Changing a minibinder against a DSBA-like thioredoxin domain-containing protein

The target is a DSBA-like thioredoxin domain-containing protein from Comamonadaceae.

Target sequence: MSQKLKIDVYVELICPWCLIGKRNLSLAVEQLAVTLPELHVELDWHLVQLVPQVPREGWPFAEFYLRRLGSPEAVRQRQAQVKAAAAQAGVDIDLARIQRFPNTTLAHRLLALCAKQRAFAMDALLDRLFAANFQRGEDIGDLALLLDIAQELDLDREAAREWLATGPAELPAEPPLVSAVPLFVFNEQLALSGAQSPEALLSAIGKQLRALA

Starting binder: MSVEEFIERLKKIVIQGDMGFGGSQDPNFVLKEAVEKFKDDPEALKRIARETLEEILEDIEDAENRGIEVILSPDAEELLKELKEKLKELEEEE

All structures and binding outcomes here are computed predictions, not laboratory measurements.

Problem: What do F21H, E69A and L72Q do to the starting binder? Its loop residue Phe21 nestles among the target's Ile14, Phe61, Tyr65, Ile98, Phe101 and Phe134. On the binder's strand, Glu69 pairs with the target backbone and forms a salt bridge to Lys207, while Leu72 grazes Ser193 and Gln196.

Solution: The modelled interface deteriorates sharply, leaving no reliable pose, so the start stays. Polar histidine probably suits the greasy pocket poorly, though the other changes may contribute.

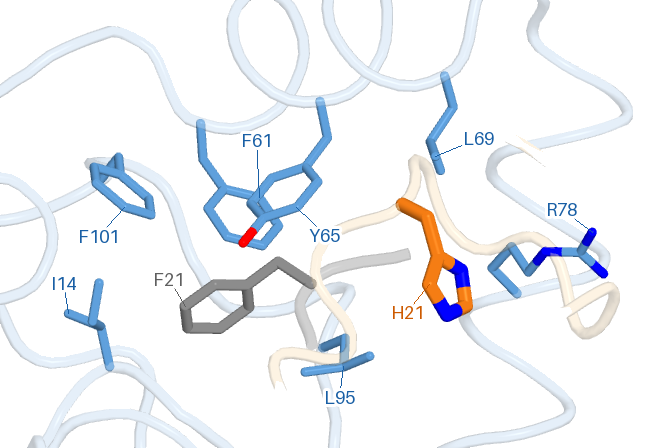
F21H overlaid on the earlier pose, with the old side chain gray, the new one orange, and target residues including Ile14, Phe61 and Tyr65 blue. Dashes in these pictures mark polar contacts in a single prediction; the text follows the consensus of the predictions, so the two can differ.

Problem: How does a mutant with D59A and G67P fare? The binder's helical Asp59 brushes target Leu177, and its loop residue Gly67 brushes Glu188 and Gln189.

Solution: The modelled interface deteriorates, and both changes are dropped. The light contacts persist and binder Gly20 gains a hydrogen bond to target Tyr65, so contacts do not explain the decline.

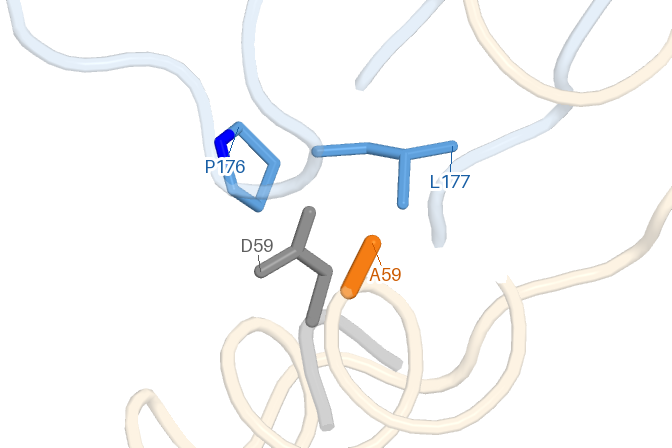
D59A beside target Pro176 and Leu177.

Problem: What about D59K with L72M, replacing two residues that only skim the target?

Solution: The prediction holds level, and neither is kept. Lys59 rests against target Val178 and binder Ile68 reaches Leu177, apparently to little benefit. Met72 stays peripheral.

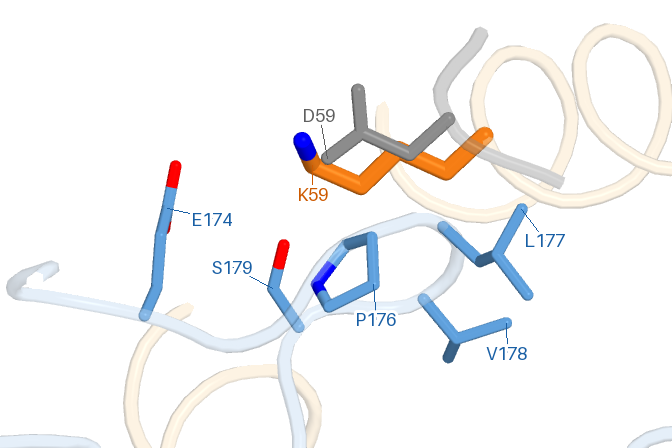
D59K near target Leu177, Val178 and Ser179.

Problem: What follows from E69L and I71Y? The binder's Glu69 and Ile71 hydrogen-bond along the target strand from Gln189 to Ser193, with Ile71 lying against Leu190 and Leu192.

Solution: This mutant's modelled interface deteriorates greatly, with no trustworthy pose, and it is discarded. Tyrosine may be too bulky for the leucine patch, but its effect is not isolated.

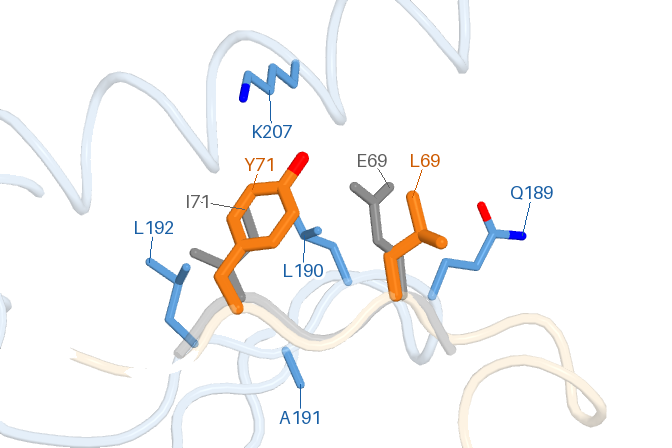
I71Y and E69L with target Leu190, Leu192 and Lys207.

Problem: How does the binder's loop respond to F21M and S24N? Phe21 occupies the aromatic pocket, and Ser24 hydrogen-bonds to target Arg78.

Solution: The modelled interface is about as good as before, so the start remains. Met21 keeps contact with target Tyr65, and Asn24 meets Trp17. Methionine may be an adequate nonpolar substitute, or Asn24 may offset the lost packing.

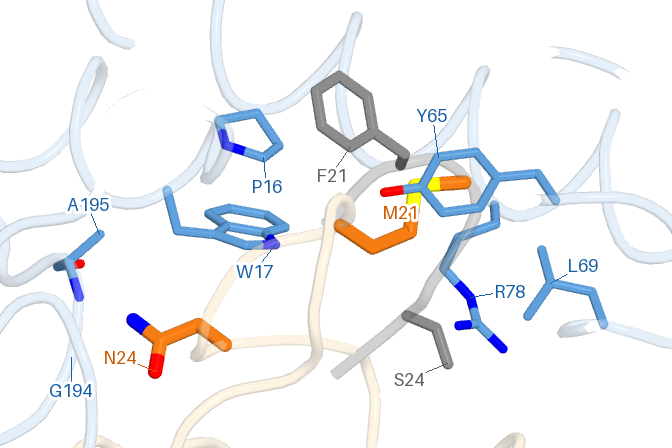
F21M and S24N among target Trp17, Tyr65 and Arg78.

Problem: What happens with F29V and E69D? The binder's helical Phe29 grazes target Leu69, while its Glu69 side chain meets Leu190 and Lys207.

Solution: Little changes overall, and neither is adopted. Asp69 loses those side-chain contacts but keeps its backbone bonds to target Gln189 and Ala191, suggesting that the salt bridge is dispensable.

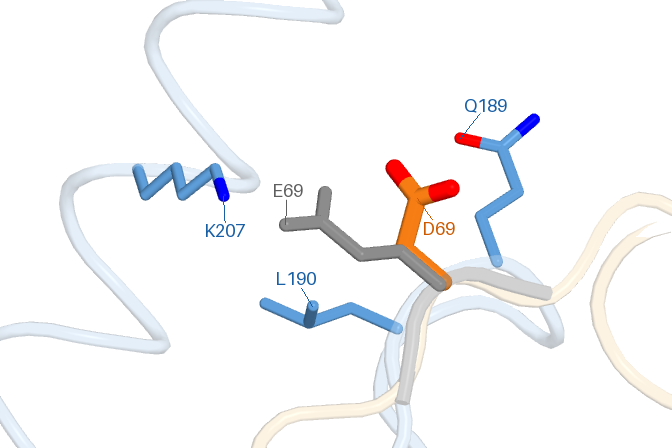
E69D beside target Gln189, Leu190 and Lys207.

Problem: What if I15D, F29V and I71V come together? The binder's helical Ile15 holds target Ala180 through packing and a backbone bond, Phe29 grazes Leu69, and Ile71 covers the leucine patch.

Solution: The modelled interface deteriorates, and the mutant is set aside. The binder shifts, with Asp15 forming a salt bridge to target Arg78 and Val29 meeting Arg68. Val71 loses target Leu190 and Ser193, and Phe21 loses Tyr65. Removing nonpolar bulk at 15 and 71 plausibly unseats the binder.

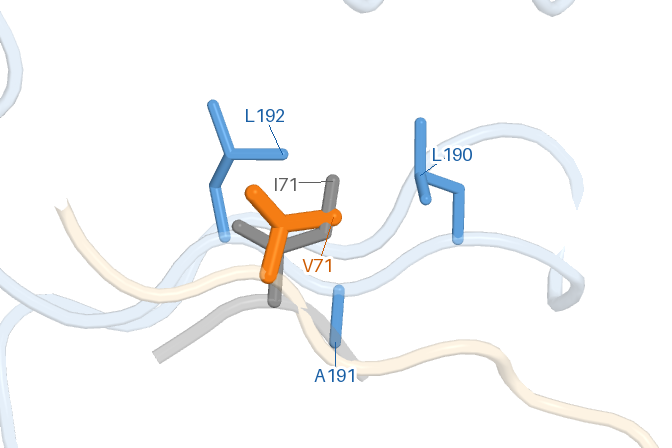
I71V against target Leu190, Ala191 and Leu192.

Problem: What comes of K12R, I15M and M19I? In the binder's first helix, Lys12 has no lasting contact and Ile15 meets target Ala180. In the following loop, Met19 lies on target Leu50 and Val51.

Solution: The modelled interface improves, making this the best design so far. Met15 reaches target Leu177 and hydrogen-bonds through its backbone to Ser193, Ile19 adds Ile14, and Arg12 skims Leu50 and Ser179. Wider nonpolar contact may help, though no single change can be credited.

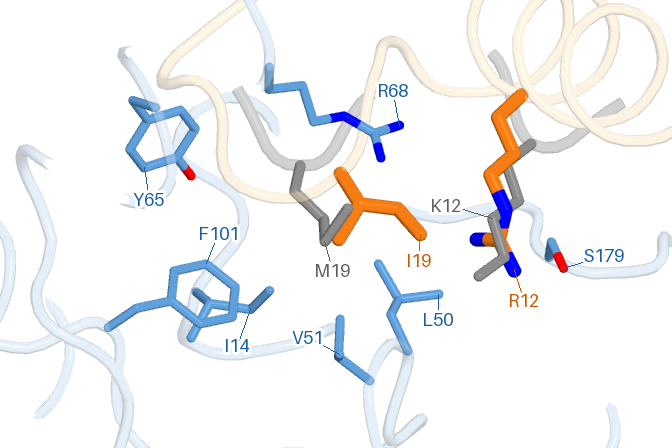
M19I and K12R with target Ile14, Leu50, Val51 and Ser179.

Problem: Building on that design, what do R12E and F29M do? Binder Arg12 only skims the target, and Phe29 has no stable partner.

Solution: The result is much the same, and neither is retained. Met29 stays free. Glu12 forms a salt bridge with target Arg68 as binder Asp18 loses its own, perhaps an even trade.

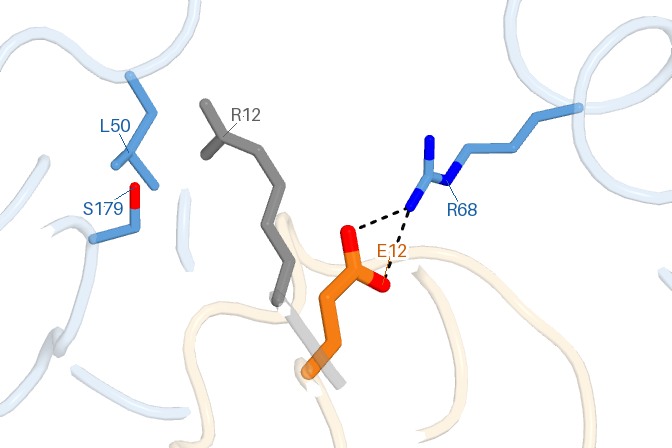
R12E near target Leu50, Arg68 and Ser179.

Problem: How do Q25N and L72Q fare? The binder's loop residue Gln25 now has no persistent contact, and Leu72 brushes target Ser193 and Gln196.

Solution: Here the modelled interface deteriorates, and both are rejected. The new residues gain no contacts, while binder Ser73 loses its backbone bond to target Ser193. The previous mutant lost that bond without harm, so the cause is unclear.

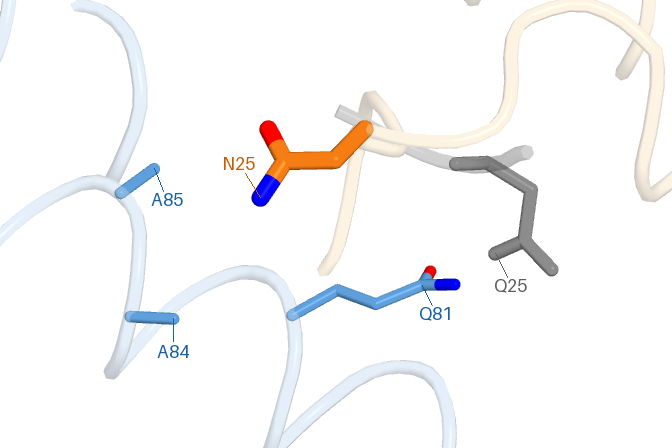
Q25N, with the old binder overlaid on the new pose, near target Gln81, Ala84 and Ala85.

Problem: What is the effect of G22E and E69Q? The binder's loop residue Gly22 grazes target Arg78, and Glu69 pairs with Lys207.

Solution: The modelled interface neither gains nor loses much, and the best design so far stands. Glu22 replaces binder Asp18 as the partner of target Arg68. Gln69 keeps the strand pairing, again suggesting that charge there is optional.

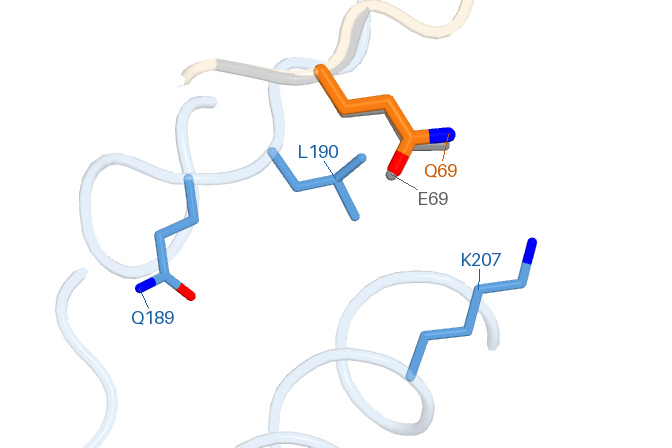
E69Q beside target Gln189, Leu190 and Lys207.

Problem: What about M15F with A49L? Binder Met15 contacts target Leu177 and Ser193, while Ala49, in the third helix, makes no regular contact.

Solution: With this pair the modelled interface improves, and both carry forward. Phe15 spans target Leu177 and Ala180, where a broad ring probably packs well. Leu49 stays off the interface, though an indirect effect is possible.

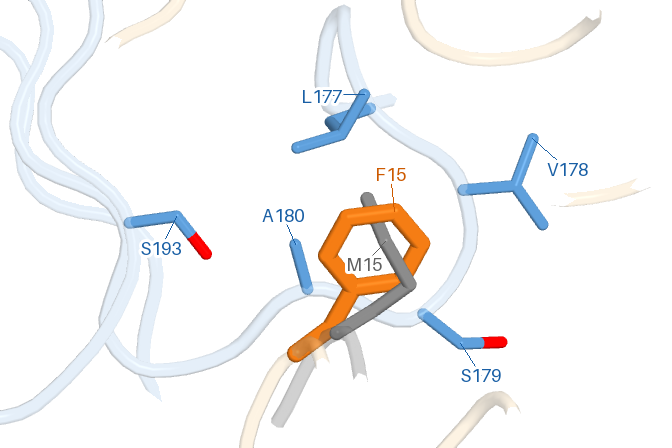
M15F with target Leu177, Ala180 and Ser193.

Problem: What do I19P and D59E bring? Binder Ile19 now touches target Ile14, Val51 and Phe101, and Asp59 skims the loop from Pro176 to Val178.

Solution: The modelled interface improves, giving a new best design so far. Pro19 sits against target Val51 and Arg68, while Glu59 hydrogen-bonds to the backbone of Val178 and Ser179. Binder Phe15 adds Ser179, and Phe21 adds Leu95. Proline may steady the binder's loop, and glutamate seems to reach where aspartate cannot.

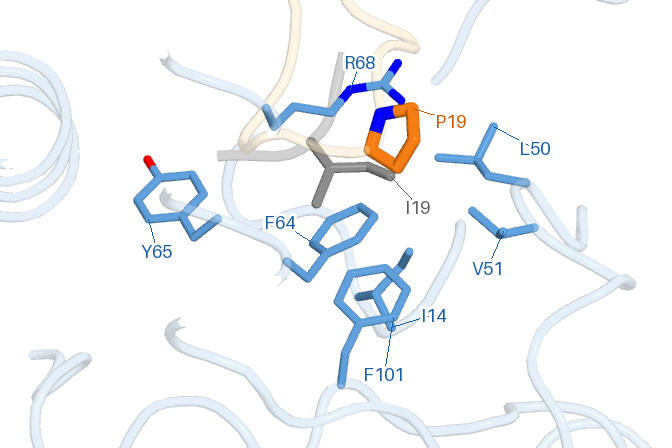
I19P among target Ile14, Val51, Arg68 and Phe101.

Problem: How does that design take R9N and P19I? Its helical Arg9 bonds to the backbone of target Arg68 despite their like charges, and Pro19 touches Val51 and Arg68.

Solution: The modelled interface deteriorates, so neither stays. Asn9 still bonds to target Arg68, but Ile19 moves to Ile14 and Cys15, and Phe21 loses Pro16. The binder's loop may be less well positioned without proline.

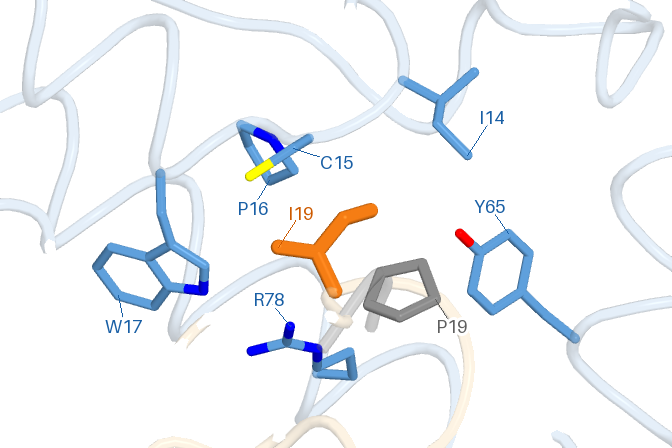
P19I, with the old binder overlaid on the new pose, near target Ile14, Cys15 and Pro16.

Problem: What results from F21H, E59D and V70M? Binder Phe21 lies among target Pro16, Phe61, Tyr65, Leu95 and Phe134, Glu59 bonds to Val178 and Ser179, and the strand's Val70 touches Leu177.

Solution: The modelled interface deteriorates severely, and all are dropped. His21 leaves the pocket for target Arg78 and Asp59 loses the hydrogen bonds, although Met70 adds Leu183 and Ala191. Weakening two anchors together is the likely cause.

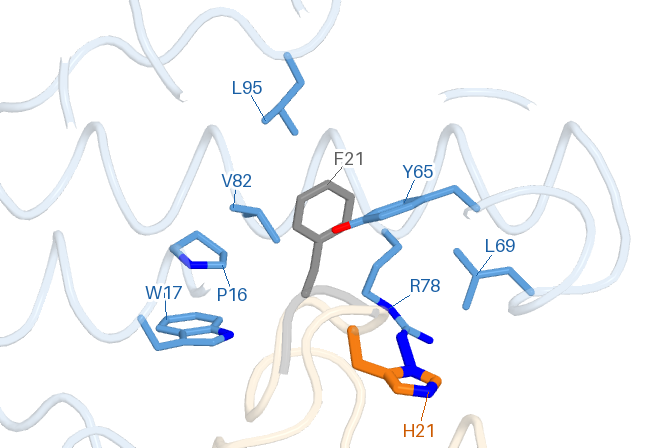
F21H with target Pro16, Tyr65, Arg78 and Leu95.

Problem: What happens with P19I and E33L? Binder Pro19 meets target Val51 and Arg68, while the helical Glu33 has no steady partner.

Solution: The modelled interface deteriorates, and the mutant is not kept. Leu33 stays clear of the target. Ile19 adds target Leu50, yet Phe21 again loses Pro16, supporting the idea that proline helps seat that ring.

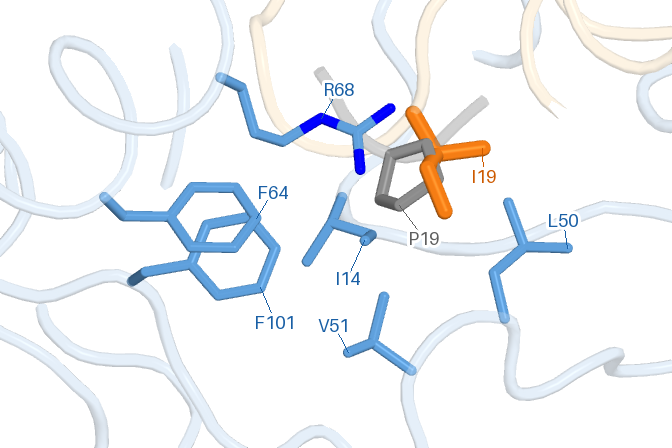
P19I near target Leu50, Val51 and Arg68.

The best design overall carries K12R, I15F, M19P, A49L and D59E. Its interface is predicted with confidence and is far better in the model than the starting one.

Final binder: MSVEEFIERLKRIVFQGDPGFGGSQDPNFVLKEAVEKFKDDPEALKRILRETLEEILEEIEDAENRGIEVILSPDAEELLKELKEKLKELEEEE

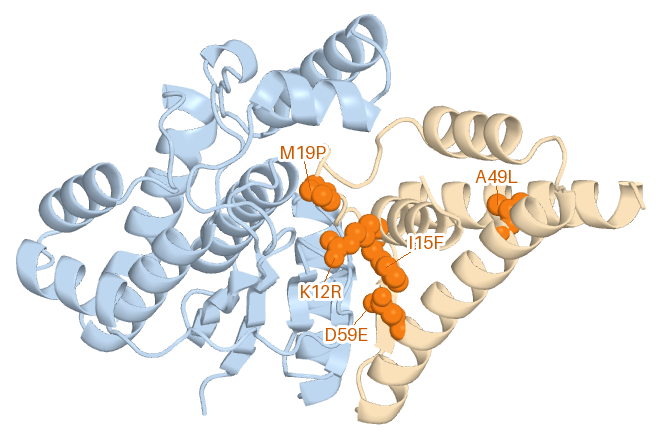
The final complex, with the target pale blue, the binder pale orange, and side chains that differ from the start as orange spheres.

Against this target, the predictions favor a nonpolar side chain at binder position 21 for the pocket around target Phe61, Tyr65 and Phe134. Phenylalanine fills it, and methionine is tolerated alongside S24N. They also favor proline at 19, phenylalanine at 15 against target Leu177 and Ala180, and glutamate at 59 to reach Val178 and Ser179, though each arrives with another change.

Binder positions 69 to 71 are best kept paired with the target strand, with isoleucine at 71 over Leu190 and Leu192. Charge at 69 appears optional, and new acidic partners for target Arg68 bring no predicted gain. Judging from combined changes, the predictions disfavor histidine at 21, aspartate at 15, tyrosine or valine at 71, glutamine at 72, D59A with G67P, and trading Pro19 for isoleucine.